# Minibinder mutations against an unannotated Actinomycetes protein

The starting design was a helical minibinder of 63 residues, modelled with two of its helices against an unannotated protein from an Actinomycetes bacterium. The target sequence may represent just one domain.

Target: MRRSVRAGLVAVSMSTVVIAGCGGSSGSDSGSTDGATPPDVVAKGDDALKFDQARYAATAGSVEIELVNSGSQPHSLLIEKVSGFKKLSVSGKGDIDRGTATLEPGTYTIYCDVVGHRGAGMEAKLIIS

Starting design: QIYVSRDEARELMRDFVLKVHRGELSKREMRRTYERIYRIFMENGYDDDAREAREFFELNYYQ

The two are predicted to dock like this:
């Protein structure tokens, strides 16, 4: 049951449909609210020079990734060997940056390129299925 | 000769980076620690990590 759910299902707030009636249908309300969907991946970087998870997972296709700075050290997020993905960068506590990558199924490495951080272990796996 | 896993070597590097950021090392200590970490990375074949350790050291040791 795990990753079958981006449970956050955006509908996080007003998802009136308790009945699982959304078994994979459009999921959009007919209301013209802010069509914003939650990111597919949220990675938090901290002052221990780590992402908050060693592995992240998302469904193949258009993957929205958010980098959050939970500490005061600057951080970045790149996807190894995916040069078309614009690097995410956050500099101060609470800063957020977002971007989208088109990814085929596979295991990717995300990492921080602030000098010293990757060598300190600031990388994680991104499992796309 | 002594195998150190990449994760173990990176933990040494992380401790080093944090100590430098906190101002906890004299210049002599910084160079000595850097040289040890660089050697560990190189001897175990972690060449990219060694290069990054050198770049970090140079940015912080020479100002």
């Amino acid at each position: 049951m795990r990753r079958s759910v981006r449970a956050g299902l955006v509908a996080v707030s007003m998802s009136t449909v308790v009945i699982a009636g959304c078994g994979g249908s459009s999921g959009s309300d007919s209301g013209s609210t802010d069509g914003a969907t939650p990111p597919d991946v949220v990675a938090k970087g901290d002052d221990a020079l780590k992402f908050d998870q060693a592995r992240y997972a998302a469904t193949a296709g258009s993957v929205e990734i958010e980098l959050v700075n939970s500490g005061s050290q600057p951080h970045s997020l790149l996807i190894e060997k995916v040069s078309g993905f614009k690097k995410l960068s956050v500099s101060g506590k609470g800063d957020i940056d977002r971007g989208t990558a088109t990814l085929e199924p596979g295991t990717y490495t995300i990492y921080c390129d602030v000098v010293g951080h990757r060598g300190a272990g600031m990388e994680a796996k991104l499992i796309i299925s | 000769q002594i195998y150190v896993s990449r994760d173990e070597a990176r933990e040494l590097m992380r401790d080093f980076v944090l100590k430098v950021h906190r101002g906890e090392l004299s210049k002599r200590e910084m160079r000595r620690t850097y040289e040890r970490i660089y050697r560990i990375f190189m001897e175990n074949g972690y060449d990219d990590d060694a290069r990054e350790a050198r770049e970090f050291f140079e940015l912080n040791y020479y100002q």

The binder's helix 1 spanned the target's Ala48–Lys50 loop and its Val115–Gly121 segment, which includes a short helix, and formed salt bridges to target Lys50 and Glu123. Helix 3 lay against target Val115–Gly119.

All structures and binding effects described here were computed, not measured. Each mutant was built on, and compared with, the best design up to that point, called the reference. Mutations use binder numbering.

## 1. R14E+E55L

Binder Arg14 hydrogen-bonded to the backbone of target Ala48 and lay against Leu49, Lys50 and Ala120, while binder Glu55 touched target Val115. The calculation strongly disfavored the mutant. It adopted a different pose, with Glu14 on target Gly116 and Leu55 making no lasting contact. Glutamate might have seemed a better neighbor for target Lys50, but it cannot donate the backbone hydrogen bond, which may have mattered more.

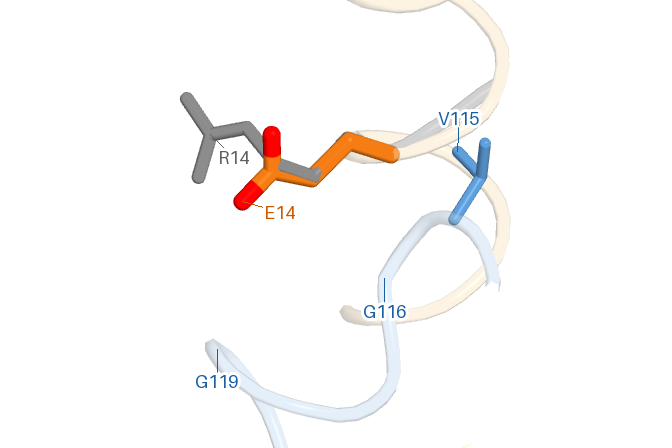
R14E near target Val115, Gly116 and Gly119, with the old side chain gray, the new one orange and target residues blue. Throughout, dashed lines are the polar contacts of just the one model drawn; the discussion ignores those that don't recur across predictions.

## 2. H21L+E52L

Binder His21 hydrogen-bonded to target Gln73, and binder Glu52 to the target backbone from Gly116 to Gly119. The pair gave a predicted gain and became the reference. Leu21 only grazed target Gln73, and Leu52 rested on target Arg118 and Gly119. Nonpolar packing may have compensated for the lost hydrogen bonds, though neither mutation can be credited separately.

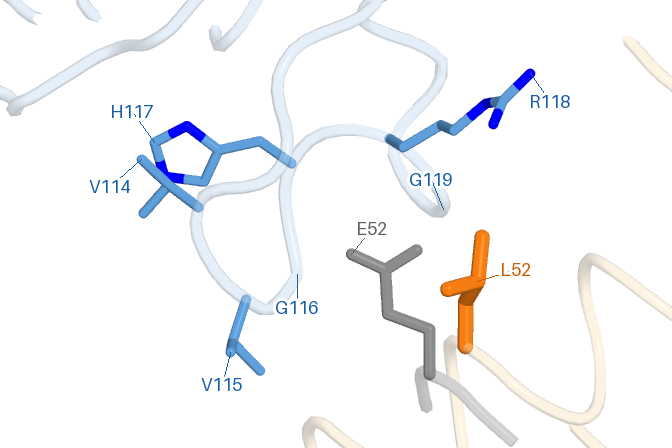
E52L beside target Val114–Gly119.

## 3. R10D+M13Q+R14S

Binder Arg10 formed the salt bridge to target Glu123, Met13 covered target Gly119 and Ala120, and Arg14 bonded to the backbone of target Ala48. A large predicted loss followed, and the binder could not be placed reliably. Removing both arginines and making the methionine polar probably left helix 1 too little grip.

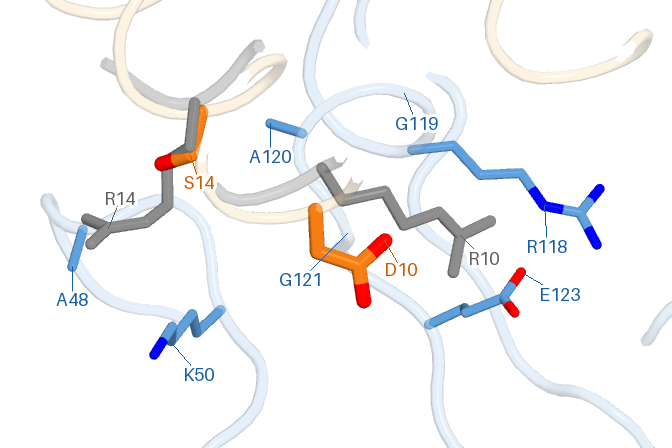
R10D and R14S with target Ala48, Lys50, Arg118–Gly121 and Glu123.

## 4. R6F+R10Q+R14P

Binder Arg6 brushed target Glu123, Arg10 paired with it, and Arg14 reached target Ala48. This combination was heavily disfavored and yielded no dependable pose. Glutamine cannot form a salt bridge, and proline may have distorted helix 1 as well as removing the arginine's contacts.

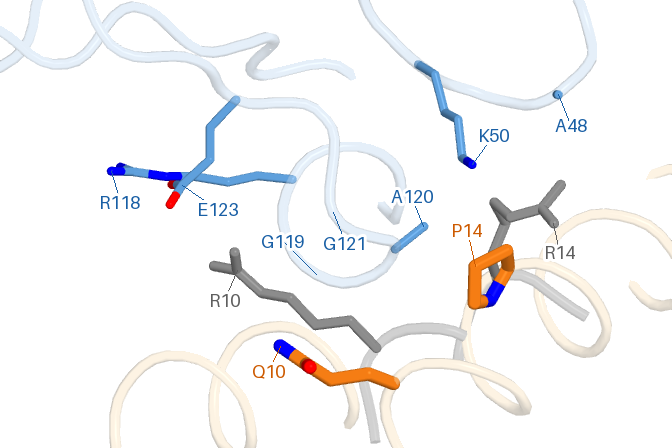
R10Q and R14P with target Ala48, Lys50, Arg118–Gly121 and Glu123.

## 5. M13L+V17S+F41I

Binder Met13 lay over target Gly119 and Ala120, Val17 touched target Leu49 and Gly116, and Phe41 in helix 2 only just reached target Gly119. The predicted loss was large, and the binder's position became uncertain. Serine offers little nonpolar surface, and the other two mutations may have disturbed the binder's own packing.

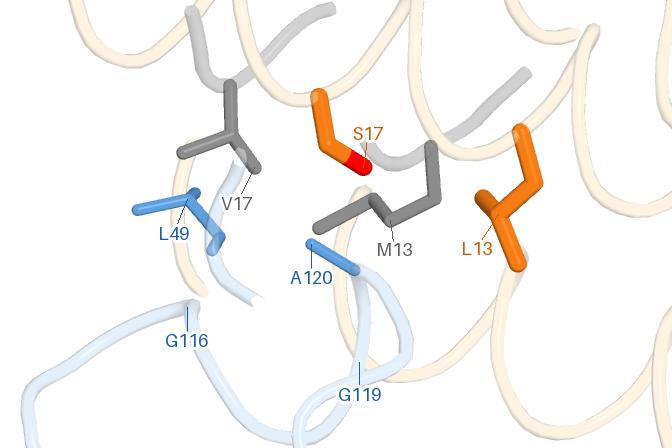
M13L and V17S near target Leu49, Gly116, Gly119 and Ala120.

## 6. R6Q+L52I

Binder Arg6 was at the fringe of target Glu123, and Leu52 sat on target Arg118 and Gly119. The calculation came out strongly against the mutant. The pose shifted, Gln6 made no stable contact, and Ile52 kept only target Arg118. Binder Glu11 also lost its salt bridge to target Lys50. Isoleucine branches close to the backbone and may have fitted this surface poorly, although R6Q could share the blame.

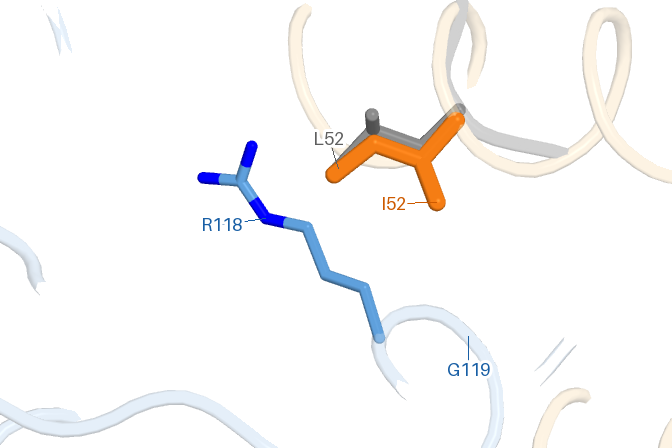
L52I beside target Arg118 and Gly119.

## 7. V17I+L21F

Binder Val17 contacted target Leu49 and Gly116, while Leu21 skimmed target Gln73. Enlarging both brought a steep predicted loss. No trustworthy pose emerged, so crowding between helix 1 and the target is only a possible explanation.

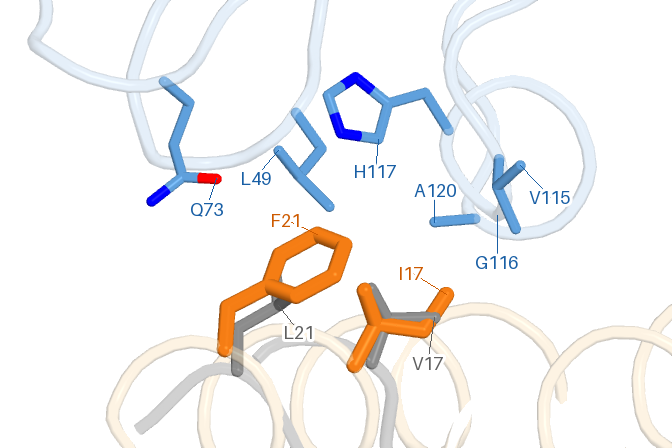
V17I and L21F near target Leu49, Gln73, Val115–His117 and Ala120.

## 8. E55F+F56N

Binder Glu55 and Phe56 both touched target Val115, and Phe56 also covered target Gly116. The mutant was strongly disfavored, with no well-defined placement. Asparagine is a poor partner for this nonpolar patch, and a ring one position earlier apparently could not stand in for Phe56.

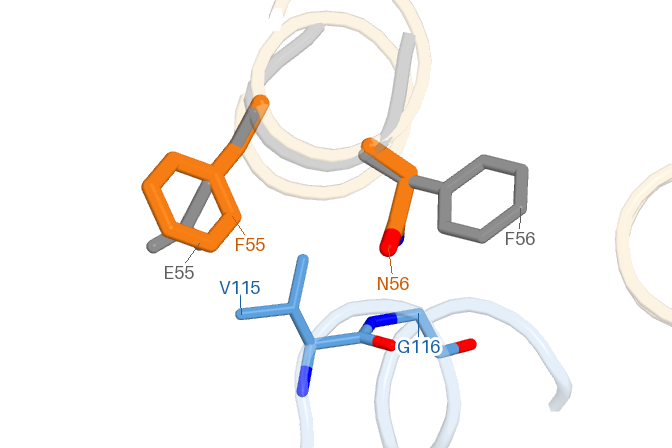
E55F and F56N with target Val115 and Gly116.

## 9. E43D+R51E+L52D

Binder Glu43 and Arg51 had no persistent target contacts, while Leu52 lay on target Arg118 and Gly119. The calculation favored this mutant, which became the reference. Asp52 hydrogen-bonded to the backbone of target Gly116 and Gly119. Binder Arg10 and Asp49 gained contact with target Gly119, and Met13 with target Gly116.

A short carboxylate suits the exposed backbone NH groups at the start of a helix, and glycines allow a close approach. That is a plausible source of the gain, but Asp43 and Glu51, although still off the interface, may have contributed through the binder's fold or charge.

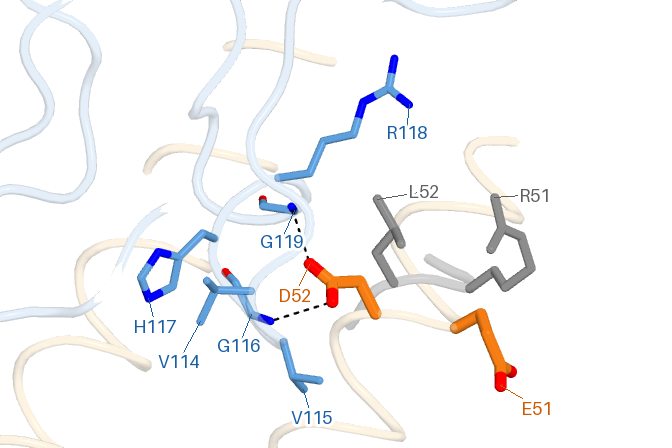
L52D and R51E with target Val114–Gly119.

## 10. R14A+F56W

Binder Arg14 bonded to target Ala48 and lay along Lys50 and Ala120, while Phe56 covered target Val115 and Gly116. The result was a large predicted loss. Trp56 kept the same partners, but Ala14 reached only target Ala120, and binder Leu18 came off target Leu49. A weaker hold on that loop seems the likelier cause, though the bulk of tryptophan cannot be excluded.

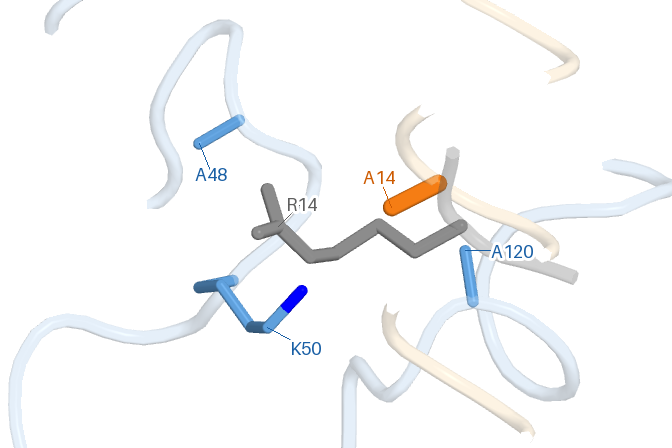
R14A with target Ala48, Lys50 and Ala120.

## 11. R10K+E11F+V17M

Binder Arg10 and Glu11 paired with target Glu123 and Lys50 respectively, and Val17 touched target Leu49. Together these mutations were heavily disfavored. Lys10 kept its salt bridge and bonded to the backbone of target Arg118, and Met17 reached both Leu49 and Gly116 of the target. However, Phe11 lost contact and binder Arg14 no longer bonded to target Ala48, losses that probably outweighed the additions.

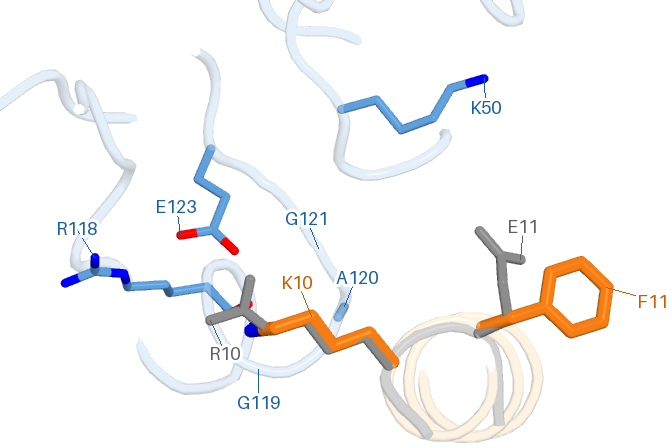
R10K and E11F with target Lys50, Arg118–Gly121 and Glu123.

## 12. R10E+L21W

Binder Arg10 was paired with target Glu123, and Leu21 lightly touched target Gln73. This mutant showed a clear predicted loss. Trp21 spread over target Asp47 and Gln73, but Glu10 put a negative charge beside target Glu123, and the salt bridge from binder Glu11 disappeared. The extra packing presumably could not offset the poorer electrostatics.

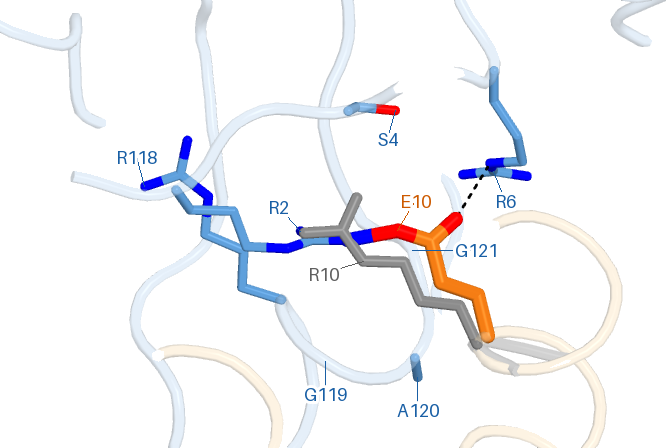
R10E, with target residues including Arg118–Gly121.

## 13. R10F+E11L+L18M

Binder Arg10 and Glu11 supplied both salt bridges, and Leu18 rested on target Leu49. The calculation disfavored the mutant by a wide margin. Phe10 covered target Gly119–Gly121 and Glu123, Met18 stayed on target Leu49, and binder Arg6 took over the pairing with target Glu123. Leu11 made no lasting contact, and the bond from binder Arg14 to target Ala48 broke. As in mutant 11, the loss may reflect a loosened target loop.

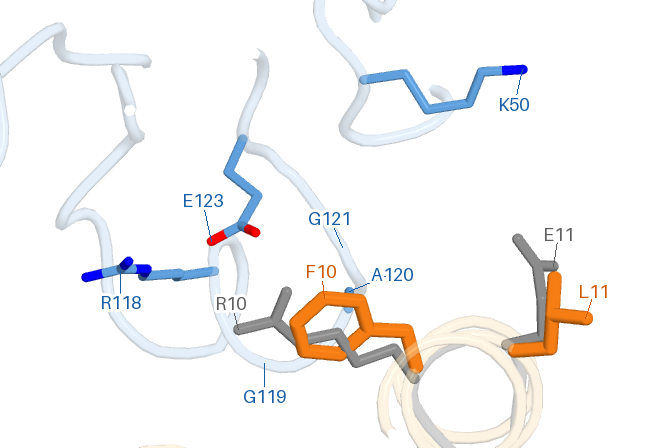
R10F and E11L with target Lys50, Arg118–Gly121 and Glu123.

## 14. R10V+R14H+F41Y

Binder Arg10 and Arg14 engaged target Glu123 and Ala48 respectively, while Phe41 grazed target Gly119. A large loss was predicted. His14 preserved the bond to target Ala48 and Tyr41 added one to the backbone of target Gly119, but Val10 touched only target Ala120, and both salt bridges vanished. Binder Asp49 and Asp52 also stopped packing against target Gly119. Backbone hydrogen bonds alone were apparently insufficient.

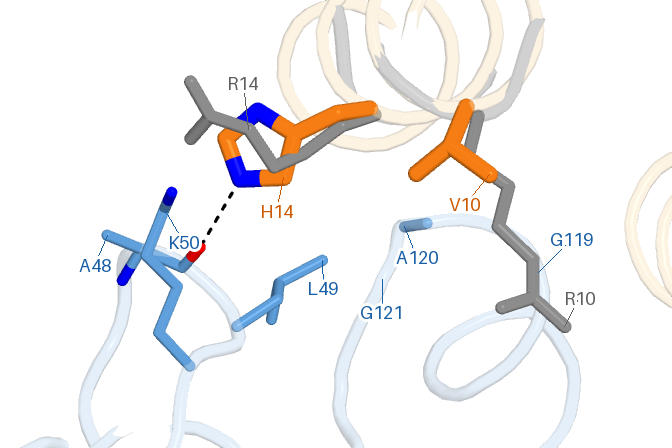
R10V and R14H near target Ala48–Lys50 and Gly119–Gly121.

## 15. R10K+R14G+F56Y

Binder Arg10 paired with target Glu123, Arg14 held the target's Ala48 loop, and Phe56 lay on target Val115 and Gly116. The mutant was sharply disfavored and could not be positioned with confidence. Glycine removes the side chain and tends to weaken helices, making R14G a suspect, though the two milder mutations were not tested alone.

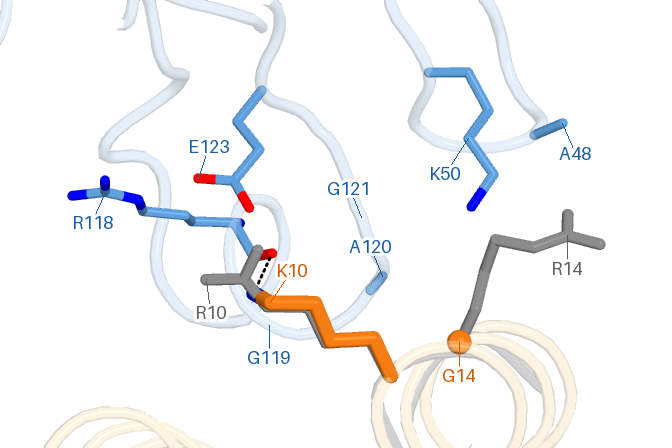
R10K and R14G with target Ala48, Lys50, Arg118–Gly121 and Glu123.

## 16. L18R+F56L+L59F

Binder Leu18 touched target Leu49, Phe56 covered target Val115 and Gly116, and Leu59 also met Val115. The predicted loss was again large. Arg18 contacted target Ala48 and Leu49, Leu56 kept the old partners, and Phe59 lost contact. These modest changes do not readily explain the outcome. A charge beside target Leu49 or a smaller side chain at binder position 56 may have been costly.

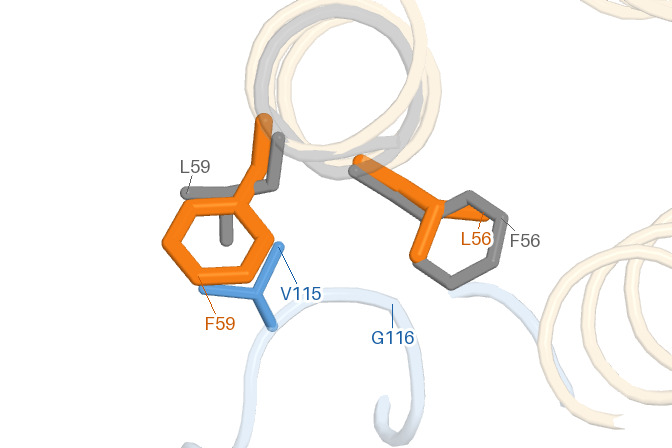
F56L and L59F with target Val115 and Gly116.

## 17. D52W+L59Y

Binder Asp52 hydrogen-bonded to target Gly116 and Gly119, and Leu59 touched target Val115. The calculation disfavored the pair. Tyr59 stayed on target Val115, while Trp52 lay against target Arg118 and Gly119 without the hydrogen bonds. Binder Arg10 and Met13 lost contact with target Gly119 and Gly116 respectively, suggesting that the large ring hindered a close fit.

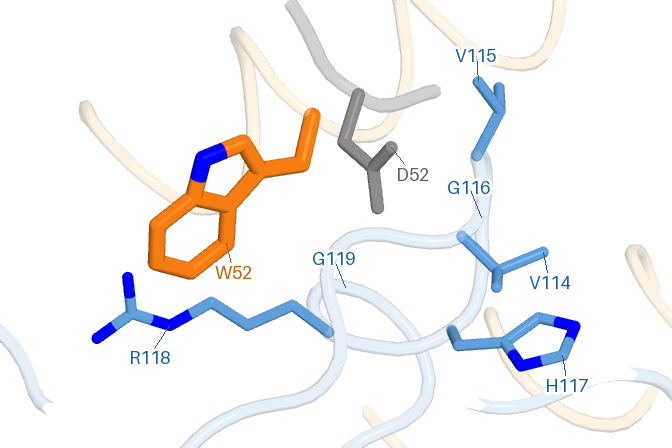
D52W beside target Val114–Gly119.

## 18. D47S+D52W

Binder Asp47 had no regular target partner, whereas Asp52 bonded to the backbone of target Gly116 and Gly119. This too was a predicted loss. Ser47 stayed off the interface, and the changes around Trp52 repeated those of mutant 17. The same result with a different companion mutation points to D52W as the likely cause.

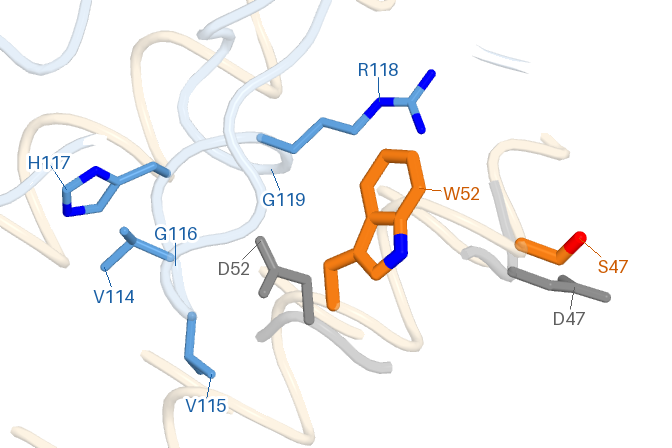
D52W and D47S with target Val114–Gly119.

## 19. E55Y+L59V

Binder Glu55 had only marginal contact with target Val115, against which Leu59 packed. The calculation was essentially indifferent, and the reference was kept. Tyr55 remained marginal and Val59 lost contact, suggesting that this edge of the interface contributed little.

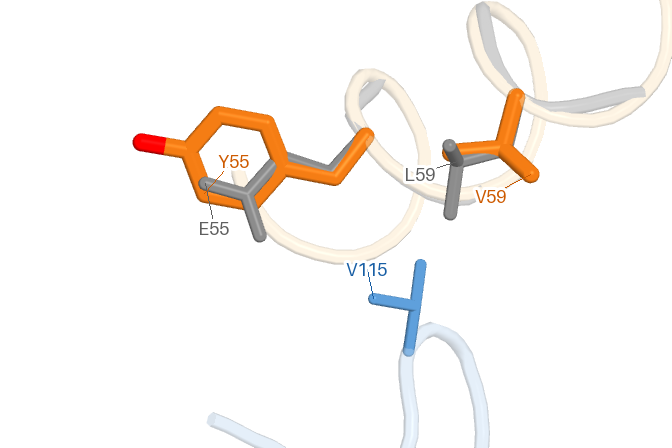
E55Y and L59V near target Val115.

## The resulting design

The best design was mutant 9, which carried H21L+E43D+R51E+E52D relative to the start. It showed a large predicted gain over the starting design, and its interface was modelled with confidence.

Final design: QIYVSRDEARELMRDFVLKVLRGELSKREMRRTYERIYRIFMDNGYDDDAEDAREFFELNYYQ

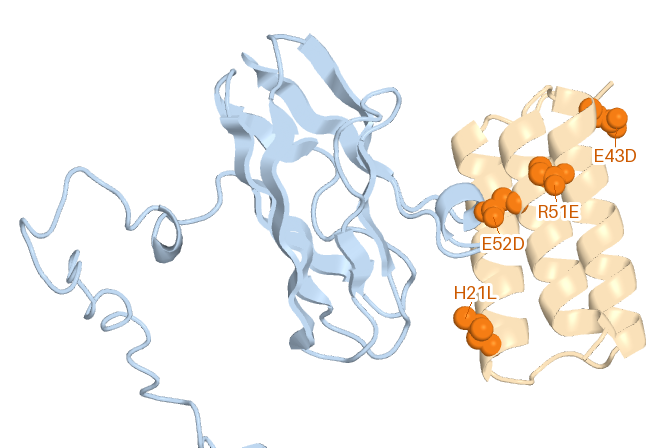
The final complex, with the target pale blue, the binder pale orange and side chains that differ from the start as orange spheres.

## What the predictions favor for this target

Because mutations came in groups, these preferences are inferences. On helix 1, the predictions favored long charged side chains: binder Arg10 for target Glu123, Glu11 for target Lys50, and Arg14 for the backbone of target Ala48. Every mutant that replaced any of them was disfavored, even though both arginines sat near positive target residues. Alongside them, binder Met13 covered target Gly116, Gly119 and Ala120, while Val17 and Leu18 provided nonpolar contact with target Leu49.

On helix 3, the best design used a short acidic side chain, Asp52, against the backbone of target Gly116 and Gly119. Leucine was also accommodated there, whereas mutants with isoleucine or tryptophan lost ground. Binder Phe56 suited target Val115 and Gly116, and no mutant replacing it was favored. Binder positions 55 and 59 looked more tolerant, and position 21 did not appear to need its hydrogen bond to target Gln73.

The predictions argue against trading the salt bridges for hydrophobic bulk, putting glycine or proline at binder position 14, making the nonpolar contacts polar, or crowding the target's glycine-rich segment with a large ring at binder position 52.